Designing a minibinder for the copper chaperone PCu(A)C

A methionine on one strand of the target, the copper chaperone PCu(A)C from Plesiomonas, meets both a helix and a strand of the starting 65-residue minibinder. More methionines lie nearby, along with a histidine-rich tail. Every structure and outcome here is computed, and none has experimental confirmation.

Target sequence: MRAGLISLLLLAAGFAQAELQVAEPYVRATVPGAQMSAAFATLFNPEDDERHLVAVSSPVAKQVELHDMVVSPDGVMNMQKVEQITIPAKGTLMLKPGSLHIMLLQLTQPLPAGTEVPLTLTFDNGQQVQIQATAREVKPAGHHHPKS

Starting binder: MTREELRRIFERFKERFFNFLMARGILDAQVRMKYNPETDEYYFELYYGGEPREEFEFDDEDEEQ

Predicted structure:
Amino acid sequence: MRAGLISLLLLAAGFAQAELQVAEPYVRATVPGAQMSAAFATLFNPEDDERHLVAVSSPVAKQVELHDMVVSPDGVMNMQKVEQITIPAKGTLMLKPGSLHIMLLQLTQPLPAGTEVPLTLTFDNGQQVQIQATAREVKPAGHHHPKS
Amino acid sequence: MTREELRRIFERFKERFFNFLMARGILDAQVRMKYNPETDEYYFELYYGGEPREEFEFDDEDEEQ
């Protein structure tokens, strides 16, 4: 049946994918001389299985890590490197200041507001997603008062 | 203070802590929350290398971003 060969081509098209989607990517803008920054975005996993972000790369940083702000069992908060970030099946995960984020270390250039920063996200299944994250100015953390 | 109360307080201020640390270029520090019963206020201690380096608090007026 010659119709069977046409059906094989349709099956190949059926594997065009439910890829992980990235919304609102941005990078913390830097002043000249800054050695680090961070990237943020919203990740949506359309698949029925969990998806793990395992690496990120960018030409603007010599080292890129995945971090979280964690509170230890004894009540101490710090930023910690994590080996992966899990996006739930059919779920959304926000990378945001004070939570899970992408840490850009050993910057190779300043990142003033408006700079387009290329990022390549690598997932546990080998899938890669390439995005452009715009550098944004970040509002101050508020007033810091010495304890008196 | 219970662990859950502590977690809620840190969650309330996590973004401000992040921005505080980033503005100072700090990756390997620890932040511990403390309570002053005389002022009824929480404050934070910043530790480097296992030693306290700074005590600070955030104004409630500055919580809006």

Each round makes substitutions in the baseline, the best binder so far.

Problem: In the binder's first helix, Phe17 rests against target Met77. Is the F17I variant predicted to bind less well?

Solution: No, it is predicted to bind better and becomes the baseline. Ile17 keeps the Met77 contact, while binder Lys14 and Asp59 gain hydrogen bonds. A smaller, branched side chain may suit this spot.

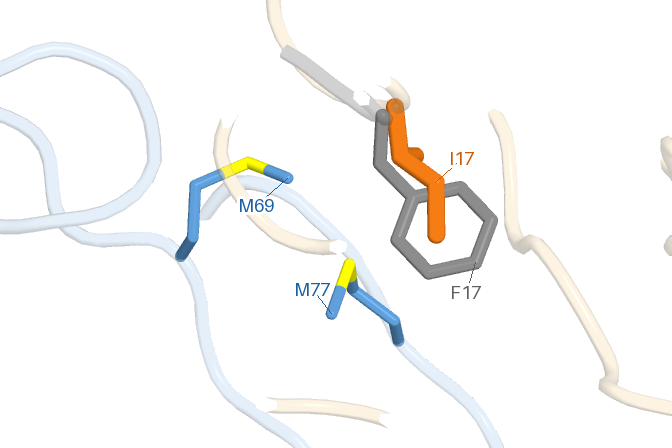
F17I beside Met69 and Met77, with the old side chain gray, the new one orange and target residues blue. Dashes in these pictures mark polar contacts in a single prediction; a bond that most other predictions lack is treated as absent in the text.

Problem: The binder's helical Leu21 touches target Met79, and its loop residue Phe58 touches target Ala141 and His144. Would predictions prefer L21I with F58L?

Solution: No, neither design is favored, so the baseline stays. Ile21 still meets Met79, while Leu58 has no lasting contact. The lost tail contacts may contribute little.

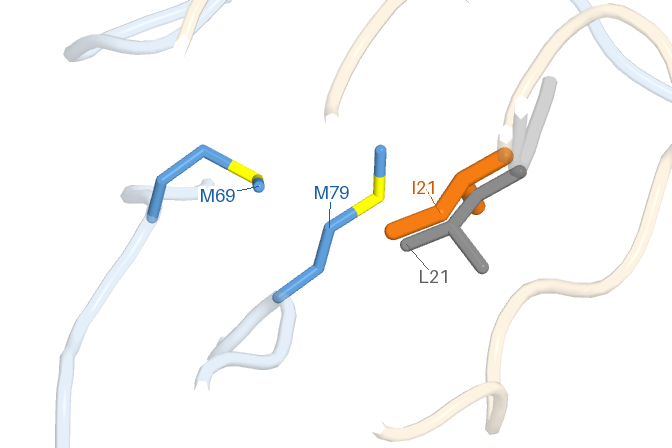
L21I near target Met69 and Met79.

Problem: On the binder's helix, Leu6 touches target Gly75, and Asn19 hydrogen-bonds to target Arg28 and touches Ala141. What is the expected outcome of L6Q with N19D?

Solution: Probably improved binding, and both are kept. Gln6 stays against Gly75, and Asp19 forms a salt bridge with Arg28. Charge pairing is a plausible cause, though neither substitution is tested alone.

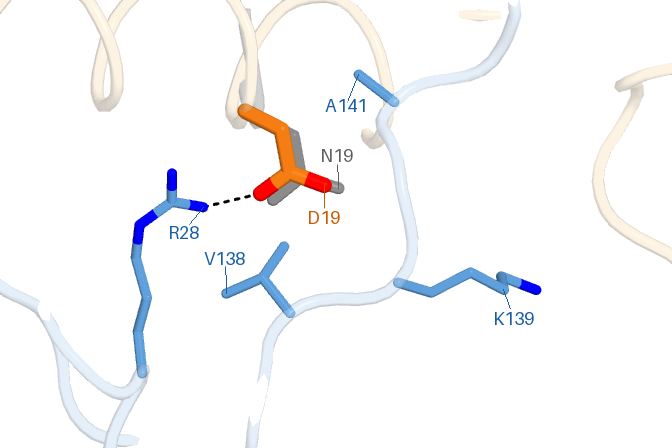
N19D near target Arg28, Lys139 and Ala141.

Problem: Binder Arg3 hydrogen-bonds to target Pro73's backbone, and binder Met22 lies against target Arg28, Met36, Ser37, Met79 and Met103. The binder's strand residue Ala29 grazes target Met77 and Asn78. Do R3Y, M22L and A29Y weaken or strengthen predicted binding?

Solution: Neither, and the baseline stands. Tyr3 bonds to target Val71's backbone and Tyr29 meets Asn78 and Met79, but Leu22 loses Met79 and Met103. Gains and losses may cancel.

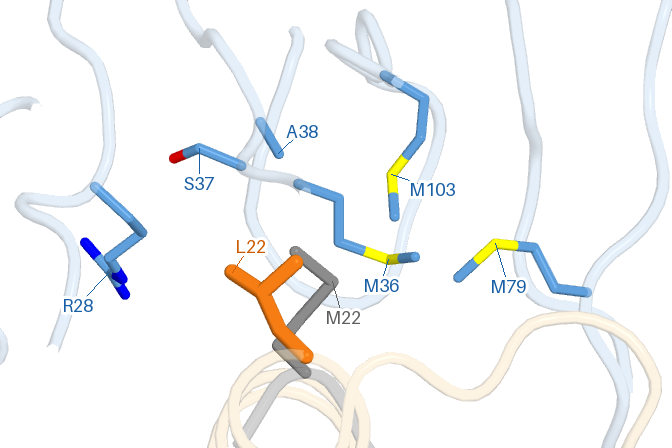
M22L near target Arg28, Met36 and Met103.

Problem: The binder's helical Arg16 touches target Ala141, and its strand residue Phe56 brushes target His145. Is R16I with F56E predicted to bind less well?

Solution: Yes, far less well, so both are discarded. The binder shifts, Ile16 only skims Ala141, and Glu56 makes no stable contact. Such modest losses hardly explain the drop; trading an aromatic ring for a charge might disturb the binder's own fold.

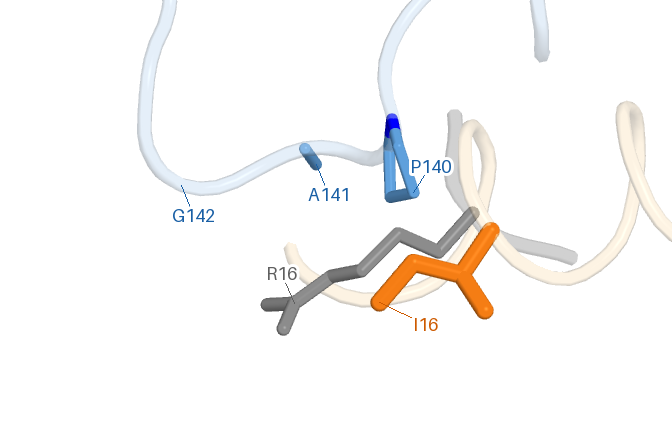
R16I near target Pro140, Ala141 and Gly142.

Problem: The binder's helical Lys14 rests on target Gly98. Would predictions prefer K14R?

Solution: No, the two come out alike, and lysine stays. Arg14 hydrogen-bonds to the backbones of target Met69 and Gly98 and touches Met77. Exposed hydrogen bonds compete with water, which may limit their value.

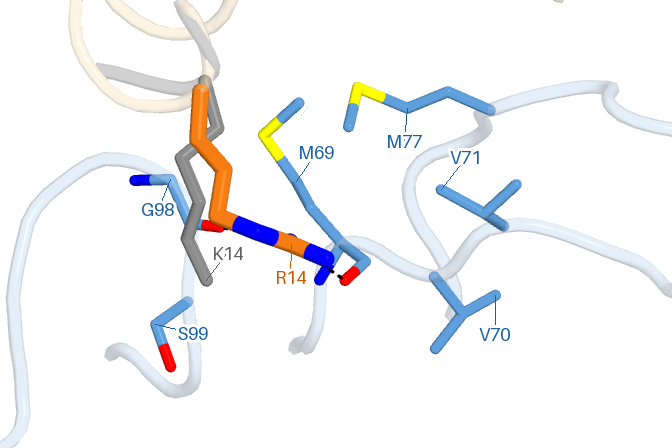
K14R near target Met69, Met77 and Gly98.

Problem: Binder Val31 pairs backbone to backbone with target Met77, and the binder's loop residue Glu57 grazes target His143 and His144. What is the expected outcome of V31I with E57A?

Solution: Probably improved binding, making this the baseline. Ile31 keeps the pairing and adds side-chain contact with Met77. Ala57 bonds to His144's backbone, and binder Asp59 to target Gly142's. A small residue may let the tail settle closer, but either substitution could be responsible.

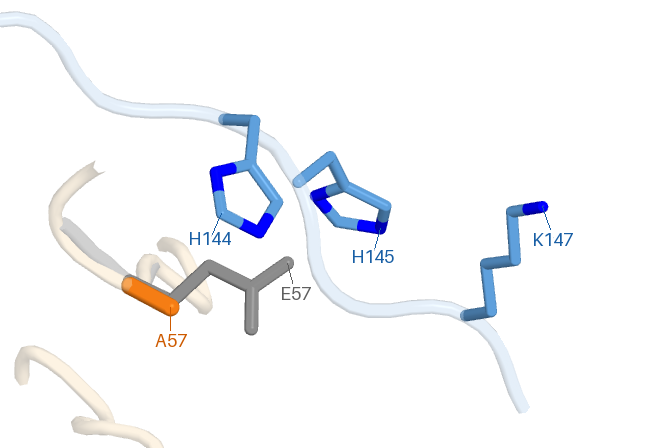
E57A near target His144, His145 and Lys147.

Problem: The binder's loop residue Leu27 touches target Met36, Met103 and Leu105. Binder Met33 has no lasting contact, and binder Phe58 meets target His143. Do L27S, M33V and F58L weaken or strengthen predicted binding?

Solution: Neither, so none is kept. Ser27 retains Met36 and bonds through its backbone to target His67, Val33 makes no stable contact, and Leu58 skims target His144. New backbone bonding may offset the lost hydrophobic contact.

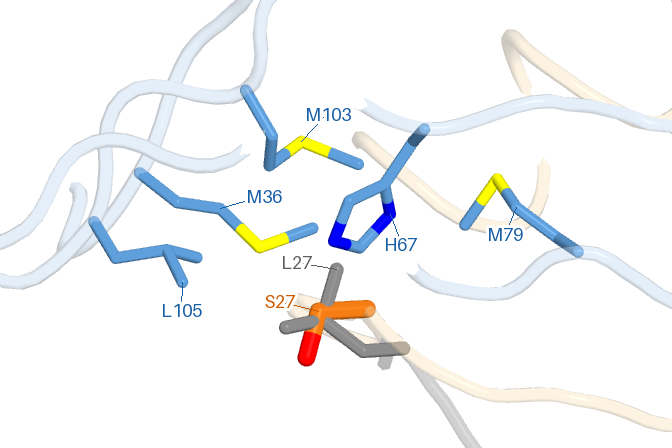
L27S near target Met36, His67 and Leu105.

Problem: The binder's helical Met22 spans target Arg28, Met36, Ser37 and Met103. Is M22V predicted to bind less well?

Solution: No, about as well, and the baseline holds. Val22 reaches only Arg28, while binder Phe18 gains target Ala38. As with leucine earlier, methionine's reach appears dispensable.

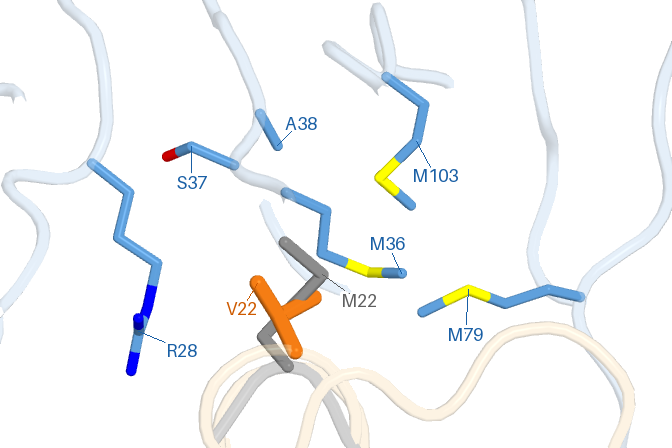
M22V near target Arg28, Met36 and Met103.

Problem: Binder Lys14 touches target Gly98 and hydrogen-bonds to Ser99. The binder's Asp28, in a loop, and Arg53, in a strand, make no lasting contact. Would predictions prefer K14R, D28E and R53H together?

Solution: Yes, predicted binding improves, and all three carry forward. Arg14 repeats its earlier backbone bonds, and His53 has no stable contact. The longer Glu28 reaches target Gln80 and Lys81's backbone. Since K14R alone made little difference, that reach may help, though it is not isolated.

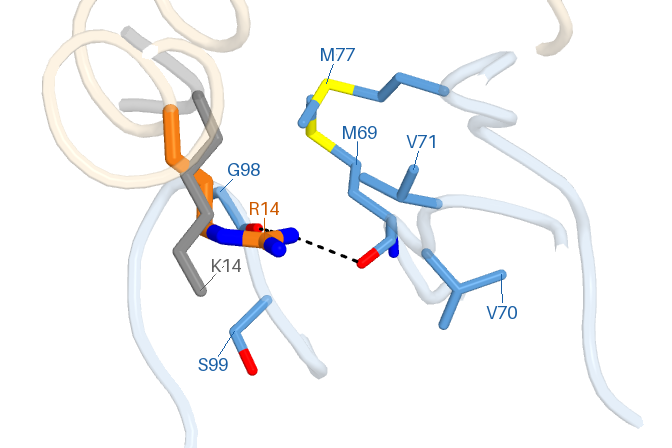
K14R near target Met69, Gly98 and Ser99.

Problem: Binder Leu27 now touches target Met36 and Leu105, and its backbone bonds to target His67. What is the expected outcome of L27N?

Solution: Probably unchanged binding, so leucine stays. Asn27 keeps those contacts and adds target Met103. Binder Glu28 loses its partners and nears the like-charged target Glu65, which casts doubt on how much its contacts matter.

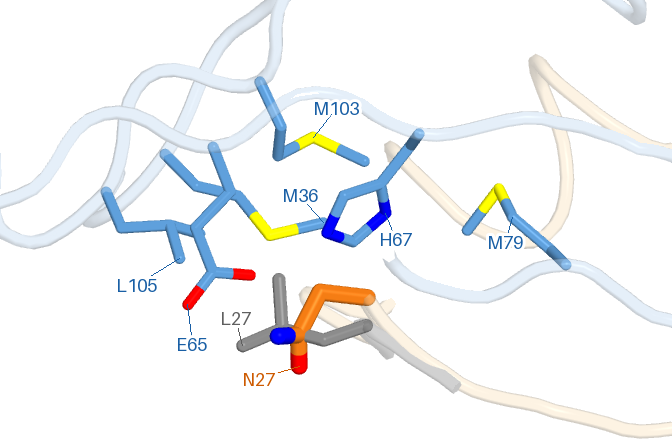
L27N near target Met36, His67 and Met103.

Problem: The binder's strand residue Ile31 pairs with target Met77's backbone. Does the reversal I31V weaken or strengthen predicted binding?

Solution: Neither, and isoleucine remains. Val31 makes the same pairing, so the extra methyl group seems unimportant. This points toward E57A as the source of their earlier joint gain.

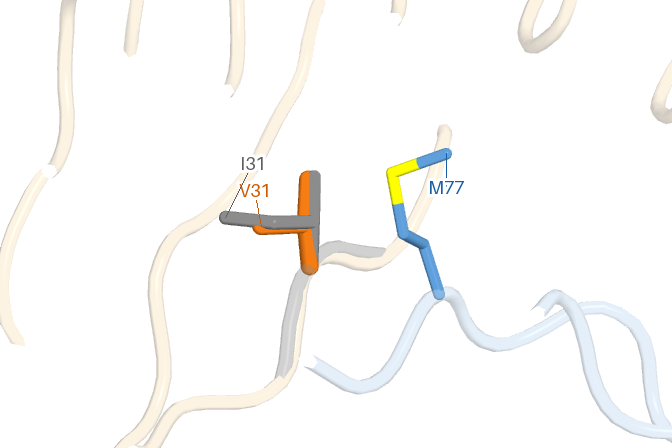
I31V beside target Met77.

Problem: Binder Arg3 bonds to target Pro73's backbone and touches Asp74. Binder Leu21 meets target Met79, and binder Gln30, on a strand, meets target Val76. Is the variant with R3P, L21I and Q30E predicted to bind less well?

Solution: No, about as well, leaving the baseline in place. Pro3 loses contact, while Ile21 and Glu30 keep their partners. The start of the helix seems to contribute little.

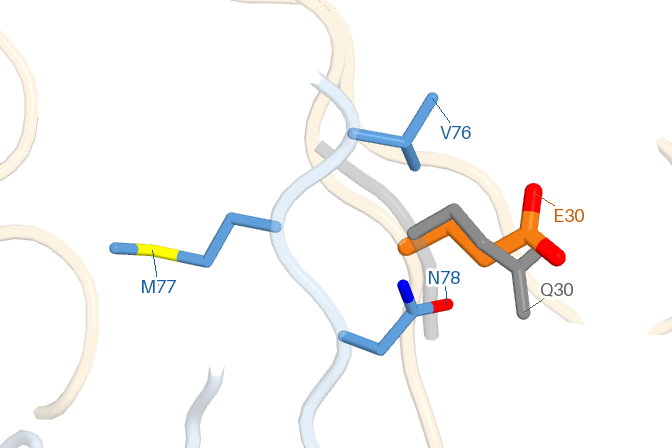
Q30E near target Val76, Met77 and Asn78.

Problem: The binder's helical Arg24 brushes target His143, while binder Leu27 meets target Met36, Leu105 and His67. Would predictions prefer R24K with L27T?

Solution: No, they are about level, and neither substitution is kept. Lys24 has no lasting contact, and Thr27 retains Met36 and the backbone bond to His67. Serine, asparagine and threonine all keep that bond, perhaps explaining the tolerance here.

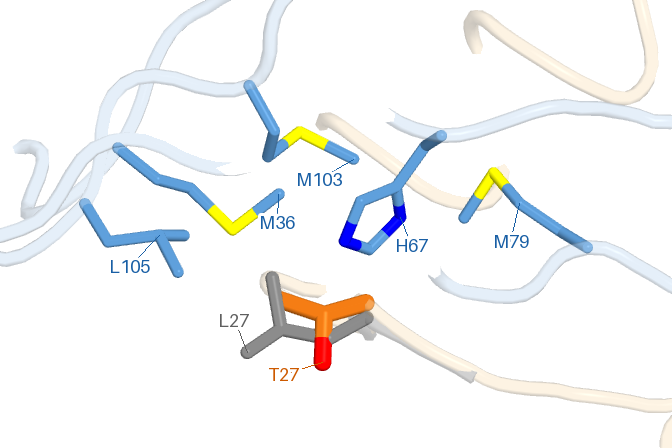
L27T near target Met36, His67 and Leu105.

Problem: On the binder's strands, Ala29 pairs with target Met79's backbone, Glu41 grazes target His144, and Phe56 grazes His144 and Pro146. What is the expected outcome of A29M, E41T and F56I?

Solution: Probably diminished binding, so all are dropped. Met29 keeps the pairing, but Thr41 and Ile56 lose touch, and binder Ile17 leaves target Met77. Both variants lacking Phe56 fare worse, hinting at a structural role, though each carries other substitutions.

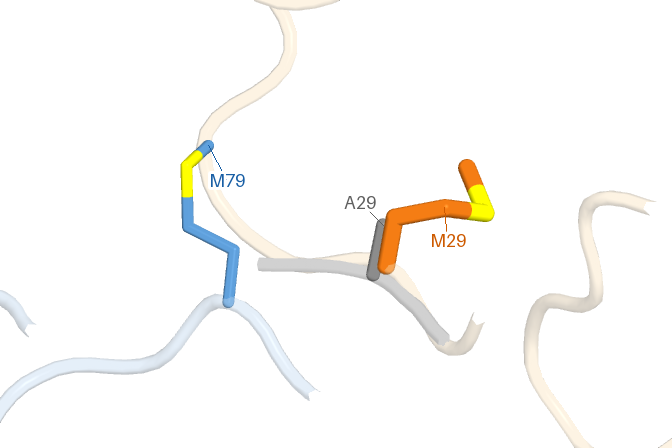
A29M beside target Met79.

Problem: The binder's helical Phe18 nestles among target Arg28, Phe40, Met69, Met79, Pro97, Gly98 and His101. Binder Phe58 touches target Ala141 and His143. Do F18Q and F58N weaken or strengthen predicted binding?

Solution: They weaken it greatly and are rejected. The variant has no reliably modelled placement, so its contacts are unknown. Polar glutamine probably suits Phe18's largely hydrophobic pocket poorly. Leucine was tolerated at position 58, but asparagine there could share the blame.

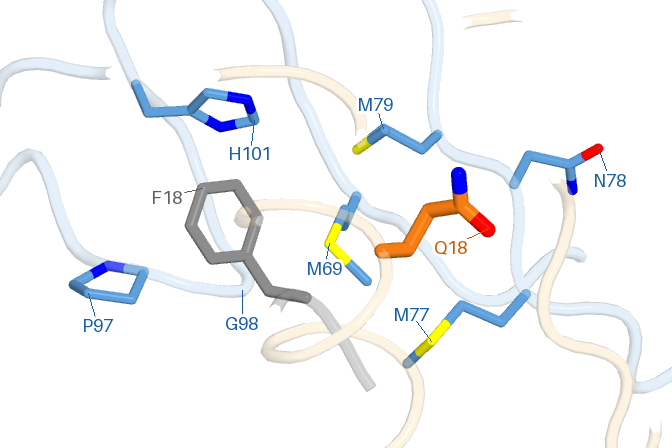
F18Q, overlaid on the earlier design's pose, near target Met69, Met79 and His101.

The best design combines L6Q, K14R, F17I, N19D, D28E, V31I, R53H and E57A. It has a confidently modelled interface and is predicted to bind far better than the start.

Final binder: MTREEQRRIFERFRERIFDFLMARGILEAQIRMKYNPETDEYYFELYYGGEPHEEFAFDDEDEEQ

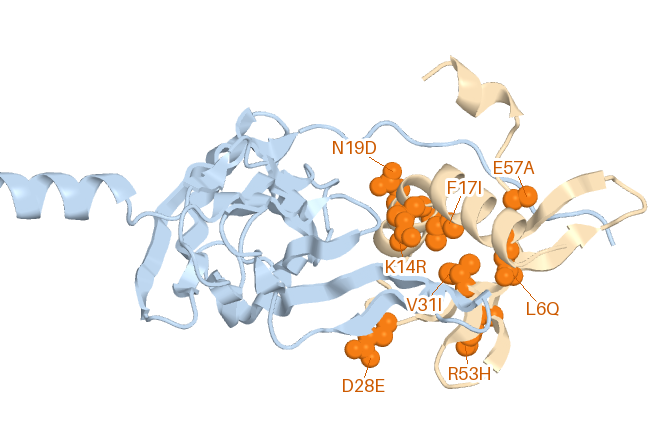
The final complex, with the target pale blue, the binder pale orange and side chains differing from the start as orange spheres.

The predictions favor a hydrophobic helix face, with binder Phe18 in the pocket by target Phe40, Met69, Met79 and His101, and Ile17 against Met69 and Met77. They appear to favor an acidic residue at binder position 19 opposite target Arg28, and a small one at 57 beside the histidine-rich tail. Binder positions 29 and 31 pair with the target's Met79 and Met77 through the backbone, and either valine or isoleucine serves at 31. Binder positions 3, 21, 22 and 27 tolerate the alternatives tried. The predictions discourage a polar residue at binder position 18 and the loss of Phe56, though both warnings rest on combined substitutions.